Side-chain replacements in a nanobody against a MarR family regulator

The target was a MarR family transcriptional regulator from Burkholderiales: MMPAELPAFKVIQKLGRTYRAMLSSFDASLGQPLPRWRILLALHQQGEVSQKQLVEDLRIDPAALTRQVKAMQNLGLIVRRPDERDNRLTNVSLTQQGIDVVLQILPRRAAFFDQMLSDLSADDVETLGRLLDKLERRLSTGMLDAPSGKSGGRLRAASPSTDTA

The starting binder was a nanobody of 115 residues: QVQLVESGGGLVQAGGSLRLSCAASGFTGAINMAAWYRQAPGKEREWVAAIWLSGGRTKYADSVKGRFTISRDNAKNTVYLQMNSLKPEDTAVYYCYVFQGNEYWGQGTQVTVSA

The two are predicted to dock like this:
């Protein structure tokens, strides 16, 4: 028999379960995984962008971004090419097929999030946003009192500003 | 406050024409991309035409290619959809979509094409 969990730990477990459910529902409803959709949308909105800029803009792990971009290229959604002025940079842009996918998904995505949030009031959504901002900011500025780092949440590492903090 | 106001919808006989307008106000700077979507009764909203700021590029759904033209007037921050040779199948609520930092949807304007 496990001891009772702390209330904070249960909240973090709920956050993780909710995020995974959203990812699964997004894919099932829209036919594109949310992480891929974020890349597609960024390219649609900005045109050709370097992989380095995508990492910075979307705050995605660089290795994960590279895997996503390679998979998207294999699906015919994007093309990659070296930057003409700095060949250490790889630029990414949408194909015509990639553009078609974005145009089809935009209204479905709007409907998806309207439905996902339908049981929440506007005040609930605003409060949730503020609470998540606080958590994200704390994690981004470093965990000064958590040397063991083994506590339960495997939250996405924002690059903490190292102790500059 | 950002607002999109669609106008120009109405009832028209098959073979006729309409011009839809989407006036965008409250935006700072240029619109990156705009599009028209439509939703017929009992169907999902579908894209019809899109226009990008860069290069003035346009794209059309196959069902409207050659009949519809999307354009914009940057001085007025207005996006247009010229619809010619209208068919009963074009009957729908038409929505304006604009991207400029955020995504914005209009409230829609009804287009009804009678046989």
């Amino acid at each position: 028999m496990m001891p009772a969990e702390l209330p904070a730990f249960k909240v973090i477990q709920k956050l993780g379960r909710t995020y995974r459910a959203m990812l699964s529902s997004f894919d099932a409803s829209l036919g594109q995984p949310l992480p891929r959709w974020r890349i597609l949308l960024a390219l649609h909105q900005q045109g050709e962008v370097s992989q380095k800029q995508l990492v910075e803009d979307l705050r995605i792990d660089p290795a994960a971004l590279t895997r996503q971009v390679k998979a998207m290229q294999n699906l015919g959604l994007i093309v990659r090419r070296p930057d003409e002025r700095d060949n250490r940079l790889t630029n990414v842009s949408l194909t015509q097929q990639g553009i078609d996918v974005v145009l089809q998904i935009l209204p479905r995505r709007a409907a998806f999030f309207d439905q996902m949030l339908s049981d929440l009031s506007a005040d609930d959504v605003e409060t949730l946003g503020r609470l998540l901002d606080k958590l994200e900011r704390r994690l981004s500025t470093g965990m000064l009192d958590a040397p063991s780092g083994k506590s339960g949440g495997r939250l996405r590492a924002a690059s903490p500003s190292t102790d500059t903090a | 406050q950002v607002q999109l106001v669609e106008s120009g919808g109405g009832l028209v006989q098959a073979g006729g024409s309409l011009r839809l307008s989407c006036a965008a106000s409250g935006f700072t700077g240029a619109i990156n991309m705009a599009a028209w979507y439509r939703q017929a009764p009992g169907k999902e909203r579908e894209w019809v035409a899109a226009i990008w700021l860069s290069g003035g590029r346009t794209k059309y759904a196959d069902s409207v290619k050659g009949r519809f033209t999307i354009s914009r007037d940057n001085a007025k921050n207005t996006v247009y959809l010229q619809m010619n040779s209208l068919k009963p199948e074009d009957t729908a609520v038409y929505y304006c979509y604009v991207f400029q930092g955020n995504e914005y949807w209009g409230q829609g304007t009804q287009v009804t094409v009678s046989a």

The site lay on the target's helices. It offered a nonpolar surface around I99, L103, L106 and P107, bordered by the polar H44, Q45, Q96 and Q104 and the charged D100, R108 and R109. The starting nanobody met it with both its CDR loops and its framework, where Y37, R45, W47 and W105 lay against the stretch from target L103 to P107. Residues are numbered sequentially along each chain, without an antibody numbering scheme.

All structures and binding outcomes here were computed from models of the two proteins together, and none was measured. Each trial made one or more replacements in the running best and was compared with it.

Trial 1. W52N, in CDR2, was predicted to destabilize the complex severely. The tryptophan had rested against target H44 and I99, and with asparagine the nanobody could not be placed reliably. A small polar amide probably could not cover the surface that the broad indole ring had spanned. The starting design remained the running best.

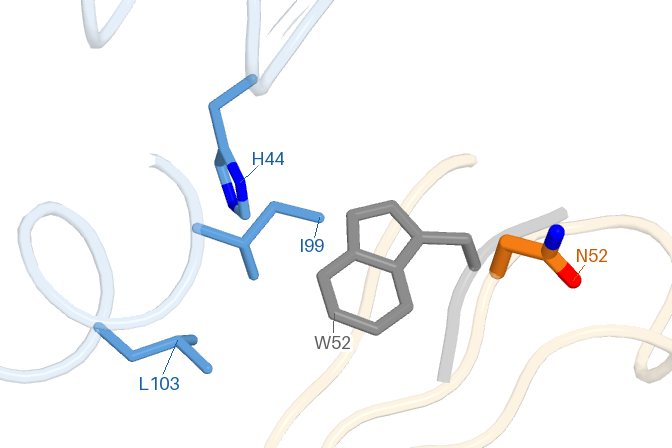
W52N, laid onto the earlier design's pose near target H44, I99 and L103, with the old side chain in gray, the new one in orange and target residues in blue. Only one of the repeated predictions is pictured each time, with dashes for its possible hydrogen bonds; the text counts only contacts that most of the models share.

Trial 2. With N32Y in CDR1 and K59I in CDR2, computed binding went down. N32 had only grazed target Q45, whereas K59 had hydrogen-bonded to Q96, formed a salt bridge with D100 and lain along I99 and L103. The variant's position on the target was uncertain. Isoleucine cannot make lysine's polar contacts, which is a plausible cause, but the bulky tyrosine may also have contributed. Neither replacement was kept.

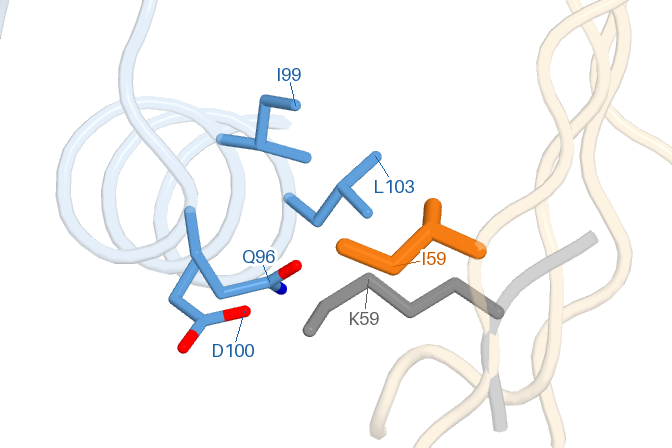
K59I beside target Q96, I99, D100 and L103.

Trial 3. Y97L, at the base of CDR3, was expected to enhance affinity. Leucine packed against target L106, as tyrosine had. Nearby, binder F99 gained contact with target L41 and the backbone of binder G101 hydrogen-bonded to Q45, while binder W105 lost its contact with L106. The smaller side chain may have let CDR3 settle more comfortably against the target. Y97L entered the running best.

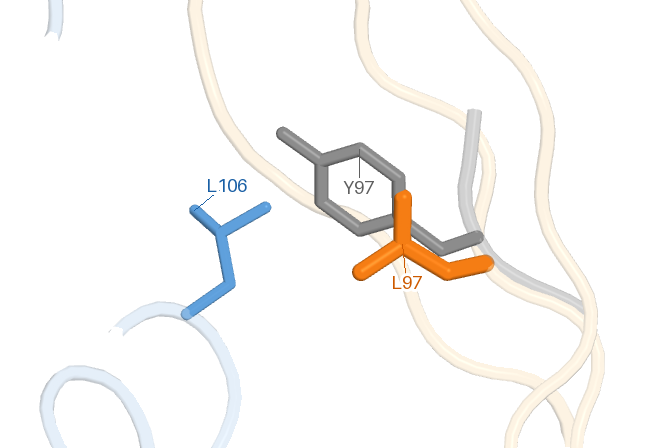
Y97L next to target L106.

Trial 4. L97V shortened the same side chain, and the predicted effect was strongly negative. Leucine had reached target L106, but the valine variant had no dependable binding orientation. Valine is shorter and branches closer to the backbone, so it may have left a gap or shifted the loop. Being nonpolar was evidently not enough here, and leucine stayed.

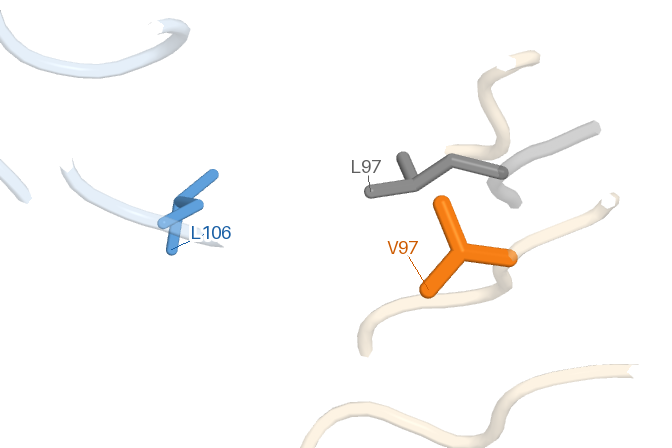
L97V next to target L106.

Trial 5. N32T, in CDR1, left computed binding about where it was. In the running best, asparagine hydrogen-bonded to the backbone of target Q45, while threonine made only glancing contact with that residue. The bond therefore seemed to contribute little, and the replacement was not adopted.

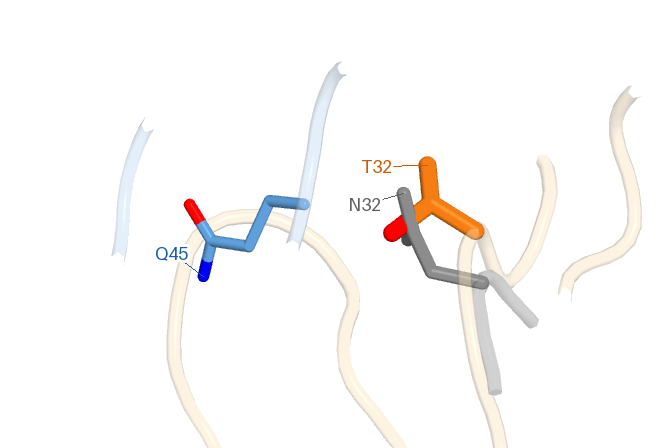
N32T beside target Q45.

Trial 6. R57G, in CDR2, was predicted to stabilize the complex. Arginine had merely brushed target Q96 and I99, and glycine made no lasting contact, so no new interaction explained the gain. A long, charged side chain at the rim can be costly to confine when it has no good partner, and removing it may have spared that cost. R57G was carried forward.

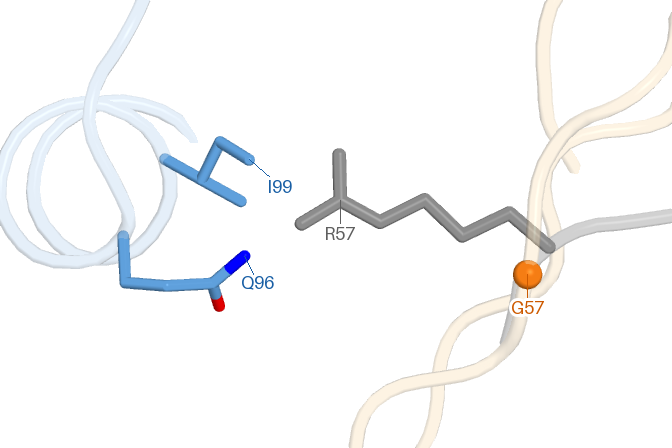
R57G near target Q96 and I99.

Trial 7. Q100D and E103G were made together in CDR3, and computed binding went up. Binder position 100 had no steady hold on the target before or after. Binder E103 had formed a salt bridge with target R109, which glycine hardly touched. Elsewhere, binder W105 regained its packing against L106, and binder E44 packed against R108. A rearranged loop may have more than repaid the lost salt bridge, though the credit could not be divided between the replacements. Both joined the running best.

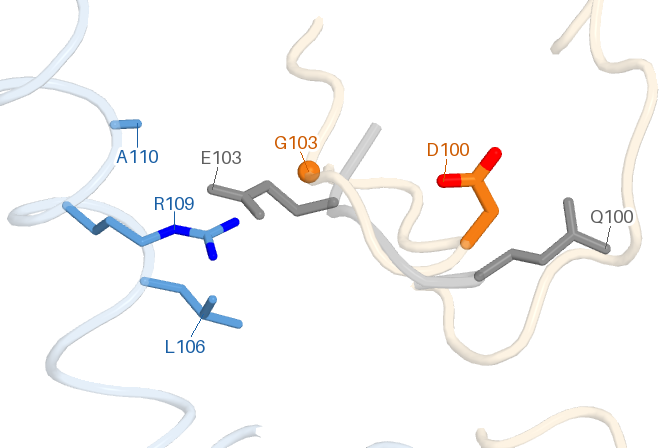
E103G and Q100D with target L106, R109 and A110.

Trial 8. The pairing of K59R in CDR2 with F99Q in CDR3 was expected to reduce affinity sharply. Arginine preserved lysine's hydrogen bond to target Q96 and salt bridge with D100, but packed against Q96 instead of I99 and L103. Glutamine hydrogen-bonded to target H44 and gave up phenylalanine's packing against L41, H44 and Q45. Binder W52 gained contact with H44, while binder M33 came away from L103. The polar contacts apparently could not make up for the lost nonpolar packing, although neither replacement was tested alone. Both were discarded.

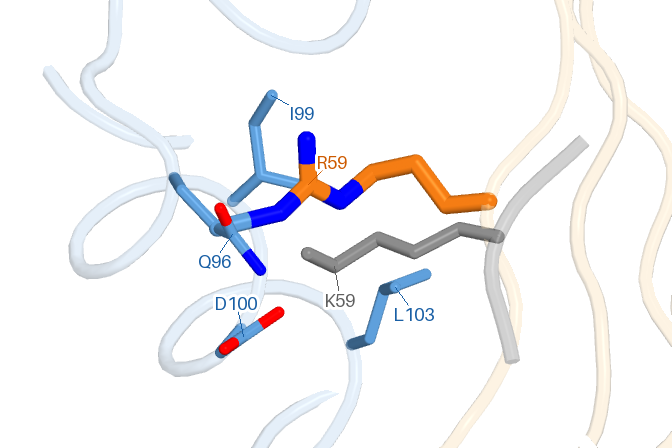
K59R among target Q96, I99, D100 and L103.

Trial 9. For F99Y and G103K, both in CDR3, the predicted effect was heavily negative. F99 had nestled against target L41, H44 and Q45, and G103 had sat just within reach of R109. The variant found no convincing placement. Tyrosine's hydroxyl may have been hard to accommodate, or lysine may have brought unwelcome bulk and positive charge close to R109. The running best was unchanged.

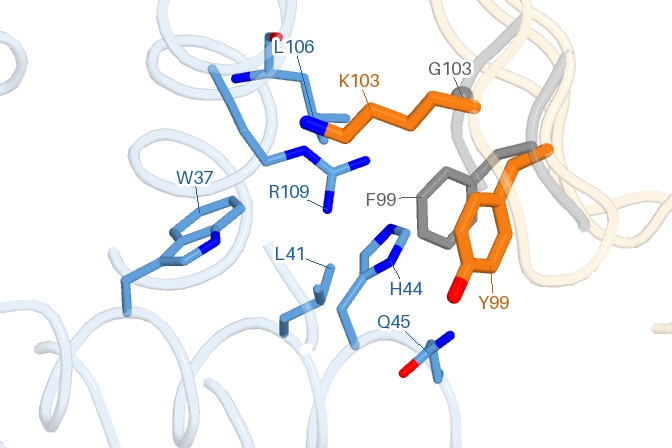
F99Y and G103K, laid onto the earlier design's pose, with target W37, L41, H44, Q45, L106 and R109.

Trial 10. I31F and A34M, both in CDR1, were expected to enhance affinity. Neither position made steady contact with the target before or after, and binder E44 lost its packing against R108, so the contacts did not explain the result. The larger side chains might have supported the loop from within the nanobody. The two replacements were carried forward together.

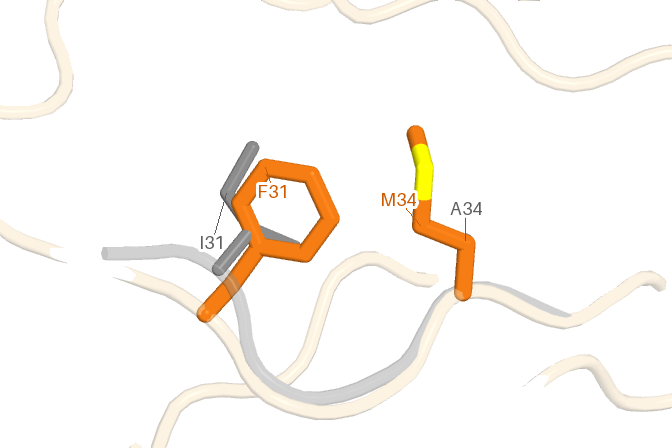
I31F and A34M, with no target residue close enough to be drawn.

Trial 11. A30S in CDR1 and G57S in CDR2 made no appreciable difference to predicted affinity. Like the residues they replaced, both serines stayed clear of the target, so their hydroxyls had no partner across the interface. Neither was kept.

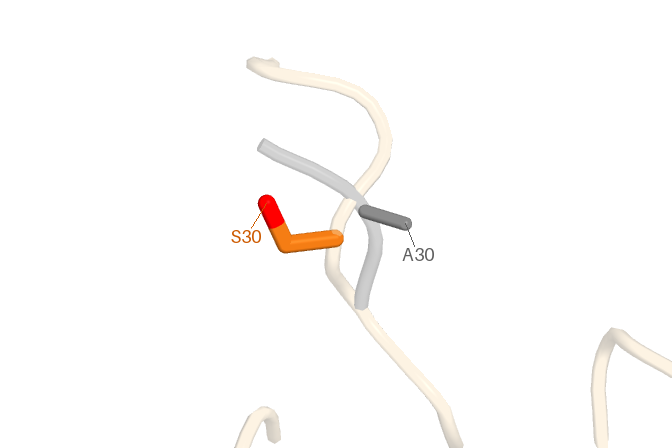
A30S, with no target residue near enough to show.

Trial 12. When G55D was combined with G57S in CDR2, computed binding held roughly steady. Neither position engaged the target in either design. This part of the loop seemed to tolerate small side chains and even a negative charge, probably because it faced solvent. The running best retained its glycines.

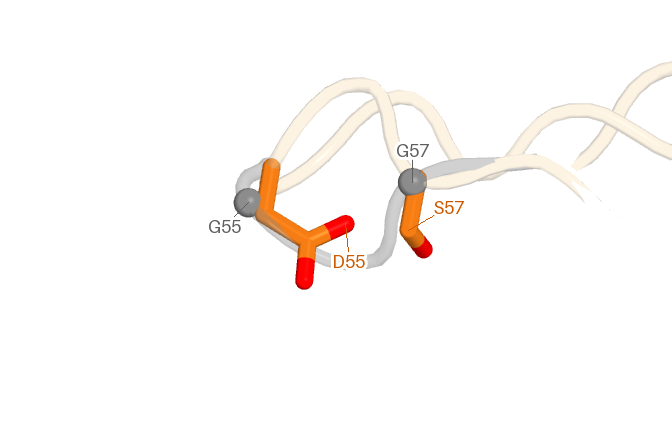
G55D and G57S, with no target residue within drawing range.

Trial 13. L97E and D100G, in CDR3, were predicted to destabilize the complex greatly. In the running best, L97 only lightly touched target L106, and binder D100 grazed Q45. The variant's binding orientation could not be established. Glutamate would put a charge beside a nonpolar surface, at a position already shown to be sensitive, but glycine could also have loosened the loop. Both replacements were dropped.

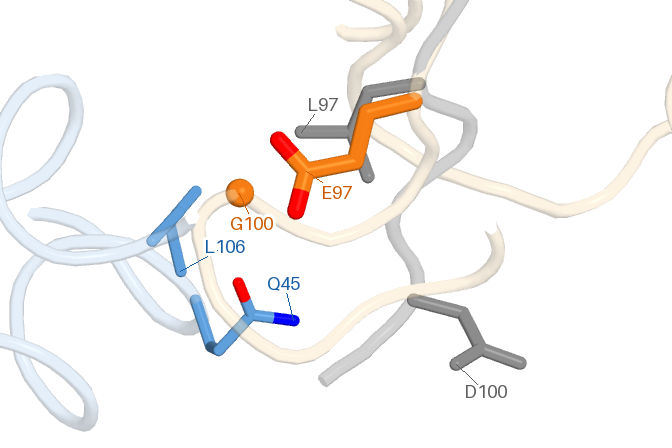
D100G and L97E, laid onto the earlier design's pose, near target Q45 and L106.

Trial 14. N32T was tried on the current running best, and its predicted effect was neutral. This time asparagine and threonine each hydrogen-bonded to target Q45, suggesting that either small polar side chain could serve at this edge. Asparagine stayed.

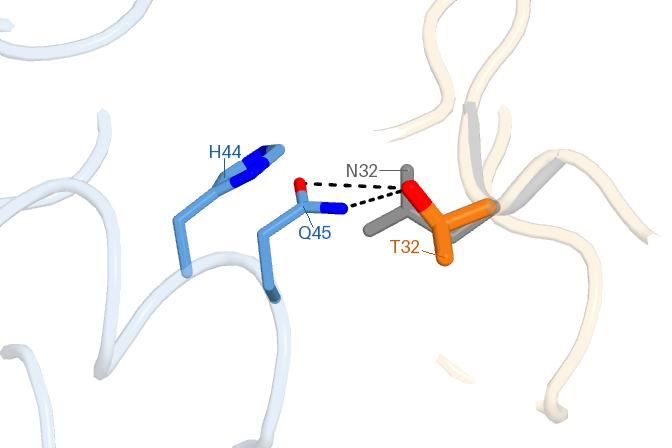
N32T near target H44 and Q45.

Trial 15. Combining A30S with N32T in CDR1 left expected affinity essentially unchanged. Threonine again took over the hydrogen bond to target Q45, and position 30 remained away from the interface. The pair was not adopted.

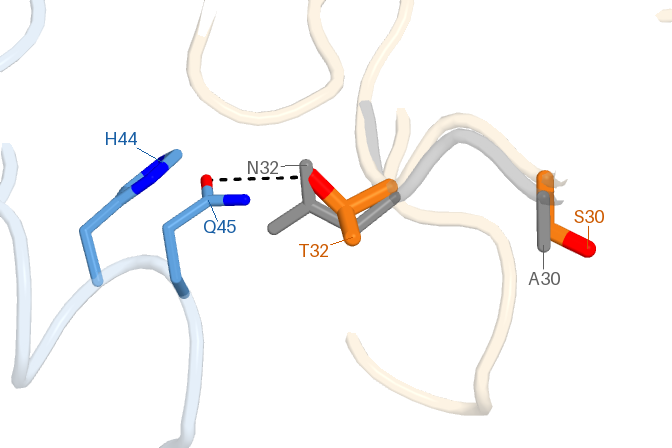
N32T and A30S with target H44 and Q45.

Trial 16. G57S alone, in CDR2, barely moved computed binding. Neither residue made lasting contact with the target. Since serine did about as well as glycine, the earlier gain here probably came from removing arginine rather than from glycine's unusual flexibility. The running best stood.

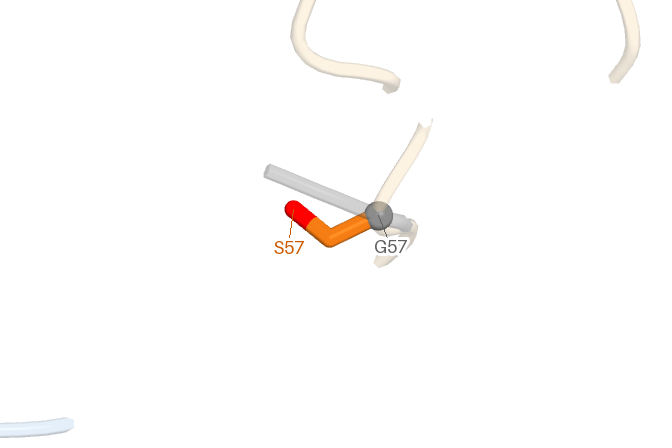
G57S, with no target residue close enough to appear.

The best design overall came from trial 10 and carried I31F, A34M, R57G, Y97L, Q100D and E103G. It was predicted to bind far better than the starting nanobody, with a confidently modeled interface.

Its sequence was: QVQLVESGGGLVQAGGSLRLSCAASGFTGAFNMMAWYRQAPGKEREWVAAIWLSGGGTKYADSVKGRFTISRDNAKNTVYLQMNSLKPEDTAVYYCLVFDGNGYWGQGTQVTVSA

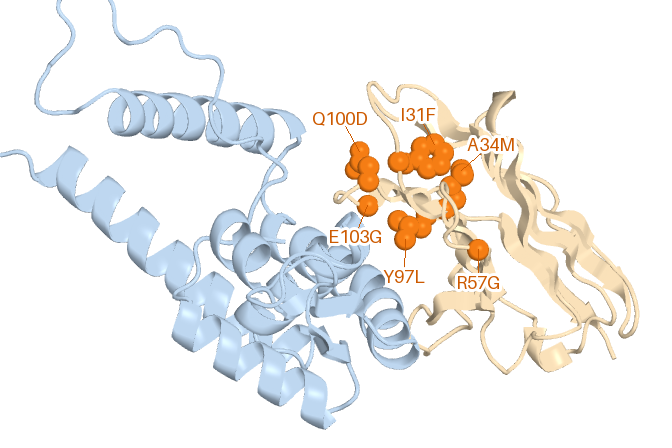
The whole final complex, with the target in pale blue, the binder in pale orange and the side chains that differ from the start as orange spheres.

For this target, the predictions favored broad nonpolar coverage edged with polar contacts. Binder M33, Y37, W47 and A50 gathered around target L103, with Y37 also hydrogen-bonding to its backbone. Binder R45 and W105 covered P107, W105 also reached L106 and A110, and E44 formed a salt bridge with R108. These binder positions were never varied, so their roles rested on the modeled contacts alone.

Among the varied positions, the predictions favored a large aromatic at 52, where tryptophan packed against target I99 and hydrogen-bonded to H44, and leucine over tyrosine or valine at 97. They also supported keeping F99 against target L41, H44, Q45 and L106, and K59 reaching across I99 and L103 to Q96 and D100, although both were changed only in combinations. Glycine or serine suited binder position 57, and asparagine or threonine suited 32. Binder D100 with G103, and F31 with M34, were favored as pairs.

The predictions argued against asparagine at 52, valine at 97 and arginine at 57. With less certainty, they also disfavored a charge at 97, a more polar side chain at 99, and bulk with positive charge at binder 103, close to target R109.